Q: The target's only tryptophan sits in a helix at the site in question. The target is a helix-turn-helix domain-containing protein from Actinomycetes, and the binder is an antibody Fv.

Target sequence: MNSERLSGLGLEPVLTTSELAEYLGVHVQAIYDLRTDGRGPAGMRVGREIRYRVSDVIRWLDGIHESQAVPAFGGEA

Starting design: VH: QVQLQQPGAELVKPGASVKVSCKASGYIPIVNVFYWVKQRPGQGLEWIGRINPLLGIINYNQKFKGKATLTVDKSSSTAYMQLSSLTSEDSAVYYCAIMFQIGEERYEYWGQGTSVTVSS VL: DIVMTQSQKFMSTSVGDRVSVTCKASQNIKNYLAWYQQKPGQSPKALIYSASNRYSGVPDRFTGSGSGTDFTLTISNVQSEDLAEYFCQQSYSDHETFGAGTKLELK

How is each replacement judged?

A: Every structure and effect comes from computational prediction, with nothing measured at the bench. Binder residues are marked VH or VL and numbered sequentially along each chain, not by an antibody scheme.

Q: What does VH N52M do in CDR-H2?

A: It ranks worse than the starting design. A small polar amide gives way to a longer nonpolar chain, but neither design docks reliably, so no contacts explain the difference.

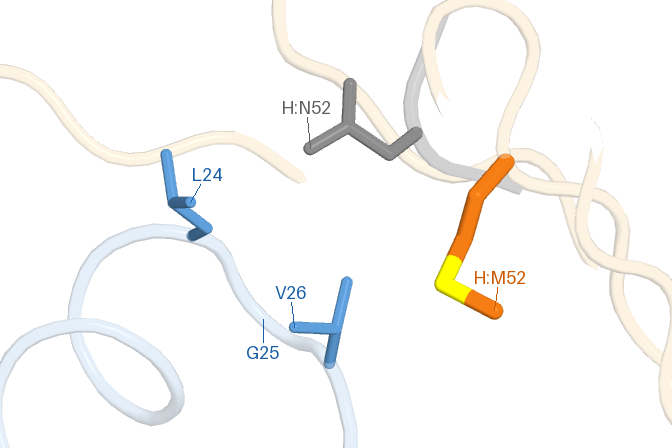
VH N52M near target L24, G25 and V26, with the old side chain gray, the new one orange and target residues blue. The close-ups each come from a single predicted structure, whose polar contacts are dashed; the description keeps to bonds found in a majority of the models.

Q: And VH I30Y, in CDR-H1?

A: Predicted binding is improved, and this variant becomes the current lead. A defined pose emerges, with the tyrosine against target L61, D62 and H65, hydrogen bonding to both the side chain and backbone of D62. A broad ring with a hydroxyl seems to suit this partly polar helix surface.

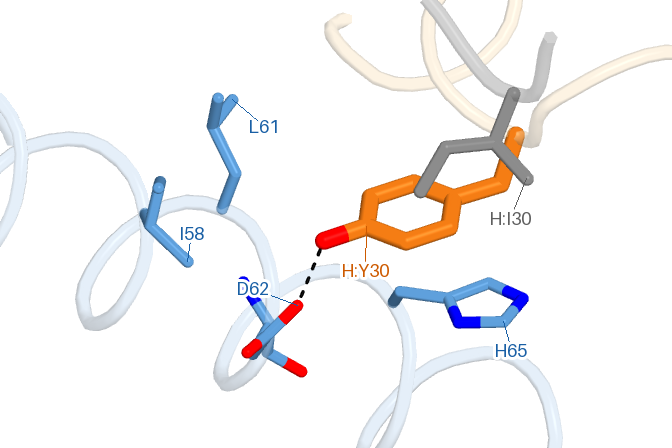
VH I30Y beside target I58, L61, D62 and H65.

Q: How does VH L55M fare in CDR-H2?

A: It ranks far worse. The leucine rests against target L24 and the tryptophan, W60, whereas the methionine variant has no reliable placement. Both side chains are hydrophobic, so leucine's branched shape probably matters.

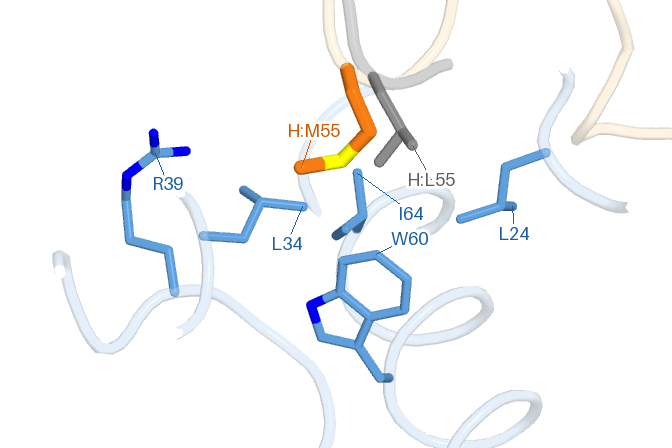
VH L55M laid onto the earlier design's pose, near target L24, W60 and I64.

Q: What about VH Y30L?

A: The modelled interaction gets weaker. Leucine keeps contact with target H65 but loses L61 and D62, hydrogen bonds included. New packing between VH V31 and target L24 apparently does not compensate.

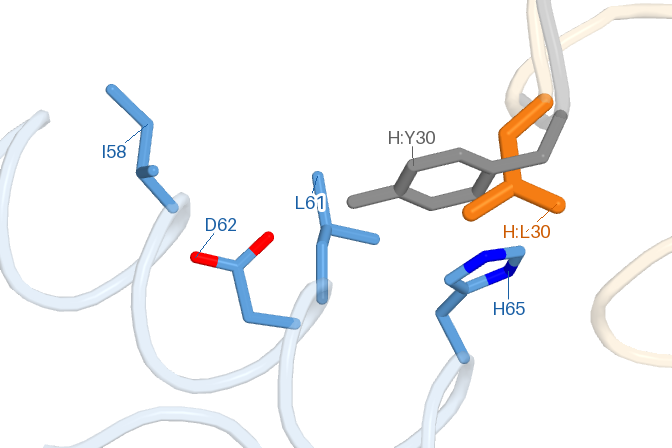
VH Y30L with target I58, L61, D62 and H65.

Q: In CDR-H3, what follows from VH R106I?

A: Predicted binding is sharply reduced. The arginine lies against target E22 and forms a salt bridge with it. Isoleucine cannot pair with that charge, which may be why the pose becomes uncertain.

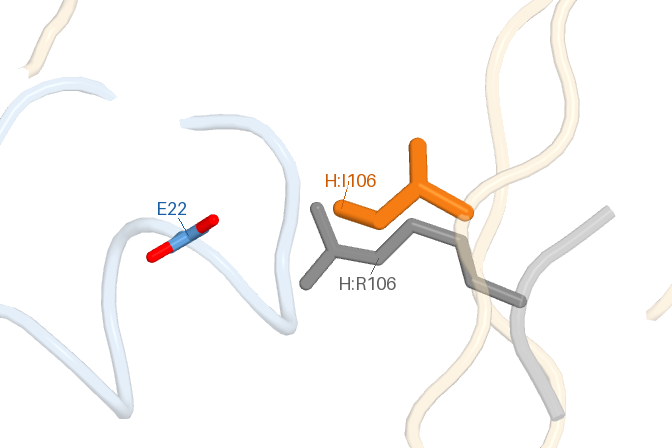
VH R106I next to target E22.

Q: How does VL D94E, in CDR-L3, compare?

A: It ranks better and joins VH I30Y in the current lead. Both acids contact target H27, but with the longer glutamate the pose shifts, and VH R106 gains a hydrogen bond to the backbone of target E22. The benefit may therefore be indirect.

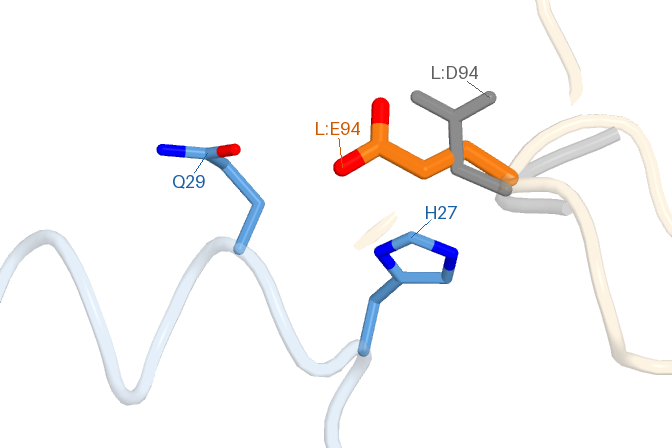
VL D94E near target H27 and Q29, with the old binder laid onto the new pose.

Q: What happens with VH Y30R?

A: This is predicted to be strongly deleterious. Arginine keeps target L61 and makes a salt bridge to D62, but gives up H65 and the bond to D62's backbone. The pose moves, and VH L54 also loses target H65. A charge pair seems a poor substitute for the tyrosine's fit.

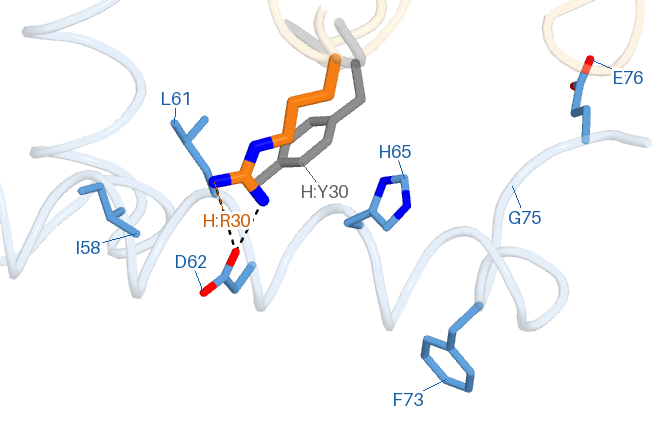
VH Y30R among target residues including L61, D62 and H65.

Q: And VH M99Y, in CDR-H3?

A: The variant ranks worse. Methionine grazes target E22 and G25, and tyrosine grazes only G25. VH R50 gains a hydrogen bond to the backbone of target V26, and VL Y32 gains contact with target E22, but VH R106 loses its packing and backbone bond there. The bulky ring may rearrange its neighbours unfavorably.

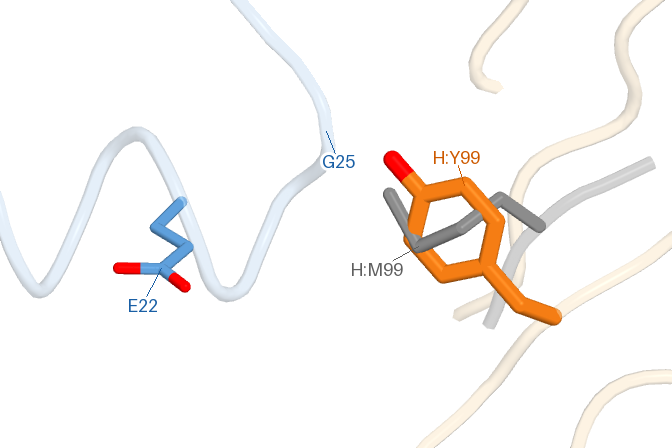
VH M99Y beside target E22 and G25.

Q: What is the effect of VH I57T, in CDR-H2?

A: The modelled interaction gets much weaker. Isoleucine sits snugly against target V26 and A30, while threonine only skims them. Though similarly branched, threonine is smaller and polar, likely a poor match for this nonpolar patch.

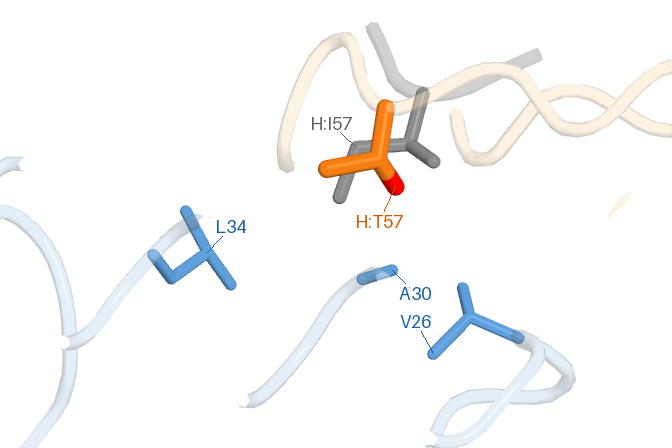
VH I57T with target V26, A30 and L34.

Q: How about VH V31S, in CDR-H1?

A: It ranks far worse. Valine nestles among target Y23, L24 and L61; serine loses Y23 and scarcely reaches the leucines. The lost hydrophobic packing seems to outweigh a new backbone hydrogen bond from VL E94 to target H27.

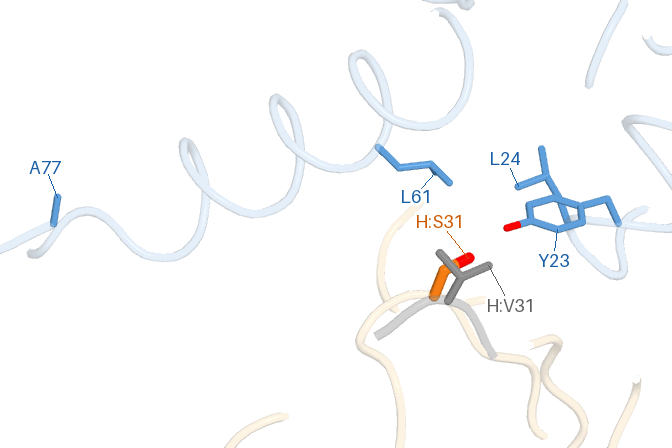
VH V31S near target Y23, L24 and L61.

Q: What does VH L54Y do in CDR-H2?

A: Predicted binding is greatly reduced. The leucine contacts target L61, I64 and H65, and its backbone hydrogen bonds to Q68. With tyrosine no dependable pose remains, perhaps because the ring is too large for that space.

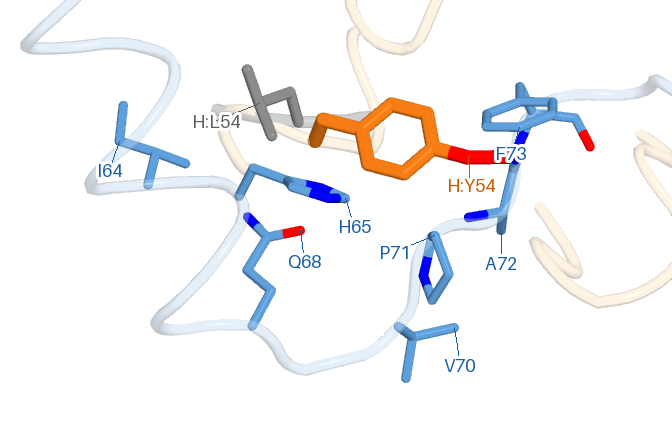
VH L54Y among target residues including I64, H65 and Q68.

Q: And VH Q101F, in CDR-H3?

A: The modelled interaction gets stronger, so the current lead takes on this replacement too. Glutamine contacts only target Y23, while phenylalanine spans E22 and Y23. VH R106 loses its packing and backbone bond to target E22 but keeps the salt bridge, and the ring's wider coverage plausibly repays that loss.

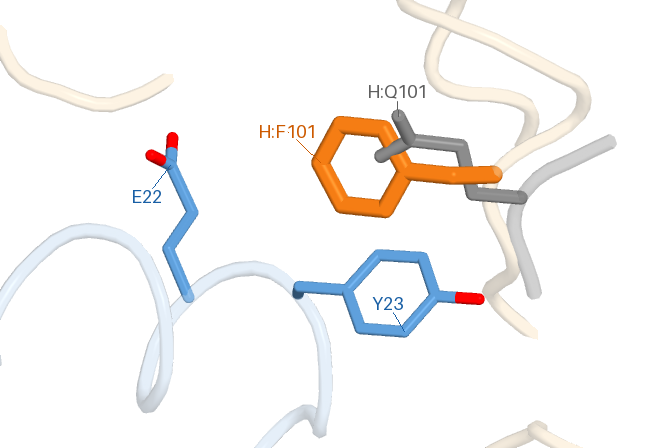
VH Q101F beside target E22 and Y23.

Q: Where does VH Y27K, in CDR-H1, rank?

A: Worse than the current lead. Neither residue touches the target consistently, yet VH V31 loses contact with target Y23. The binder's tyrosine may help hold its loop in shape.

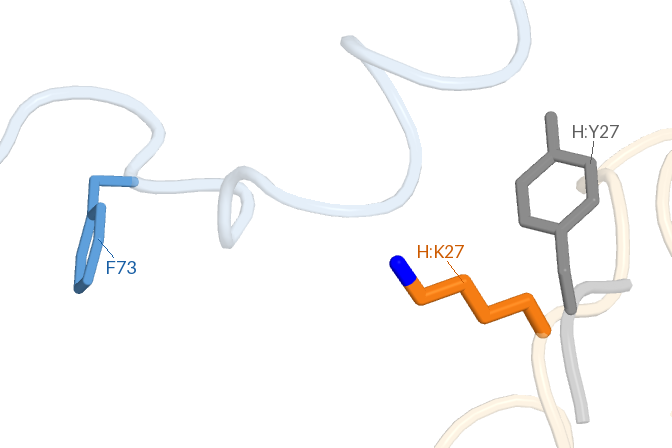
VH Y27K shown with target F73.

Q: What comes of VH N52R?

A: It is predicted to be highly deleterious. In the current lead, the asparagine hydrogen bonds to the backbone of target L24; with arginine, the binder cannot be placed with confidence. Taken with the methionine variant, this suggests that a short polar side chain fits better than a long one.

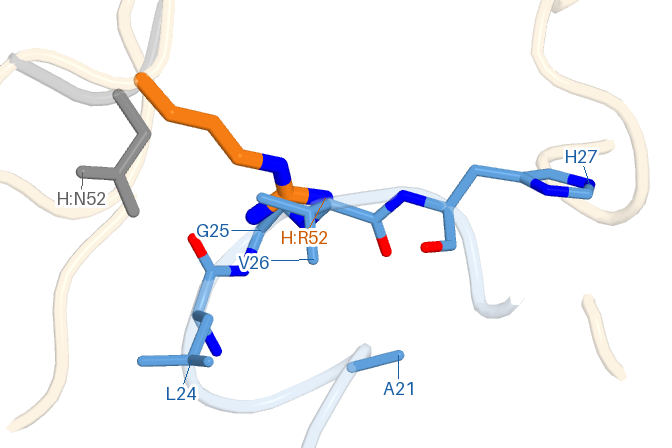
VH N52R laid onto the earlier design's pose, near target L24, G25 and V26.

Q: And VH L55P?

A: That ranks far worse. The leucine that meets target L24 and W60 is removed, and the docking again turns uncertain. Proline has less reach and constrains the backbone, so it may both leave a gap and distort CDR-H2.

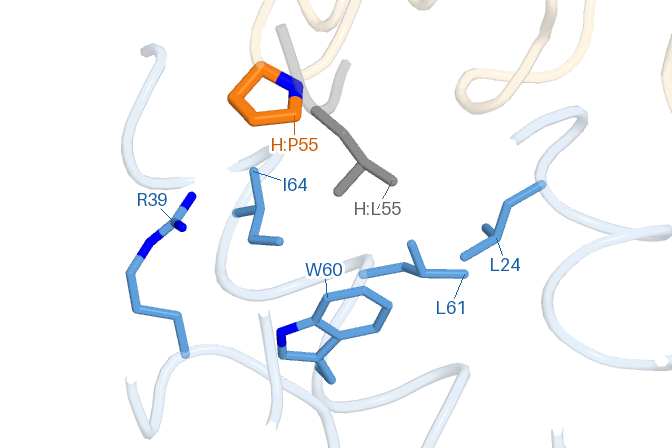
VH L55P laid onto the earlier design's pose, near target L24, W60 and L61.

Q: Which design ranks best overall?

A: The one carrying VH I30Y, VH Q101F and VL D94E. It ranks far better than the start, though its predicted interface is only moderately confident.

Final design: VH: QVQLQQPGAELVKPGASVKVSCKASGYIPYVNVFYWVKQRPGQGLEWIGRINPLLGIINYNQKFKGKATLTVDKSSSTAYMQLSSLTSEDSAVYYCAIMFFIGEERYEYWGQGTSVTVSS VL: DIVMTQSQKFMSTSVGDRVSVTCKASQNIKNYLAWYQQKPGQSPKALIYSASNRYSGVPDRFTGSGSGTDFTLTISNVQSEDLAEYFCQQSYSEHETFGAGTKLELK

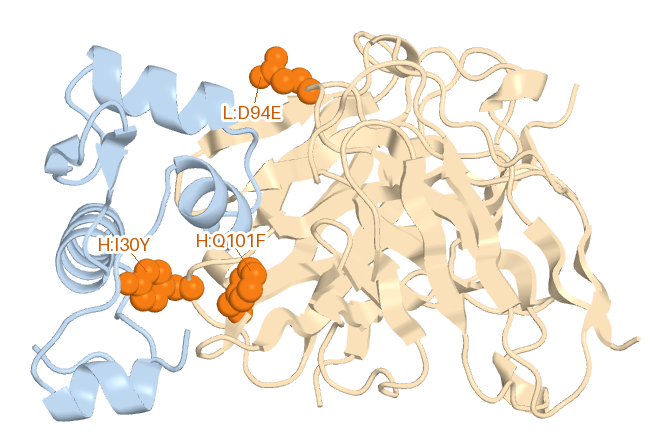
The whole final complex, with the target pale blue, the binder pale orange and side chains that differ from the start as orange spheres.

Q: What does this target want from a binder?

A: The predictions favor a closely fitted hydrophobic centre: valine at VH 31, leucines at VH 54 and 55, and isoleucine at VH 57, covering the patch around target L24, V26, W60 and L61. Aromatic rings extend it, with tyrosine at VH 30 bonding to target D62 and phenylalanine at VH 101 lying over target E22 and Y23. Among polar residues, they favor asparagine at VH 52 for the target's backbone, arginine at VH 106 for target E22, and glutamate over aspartate at VL 94, beside target H27.

They disfavor small polar residues at VH 31 and 57, long side chains at VH 52, tyrosine at VH 54 or 99, methionine or proline at VH 55, and loss of the charge at VH 106. They also favor keeping the tyrosines at VH 30 and 27, the first even when a salt bridge is on offer, the second even without steady target contact.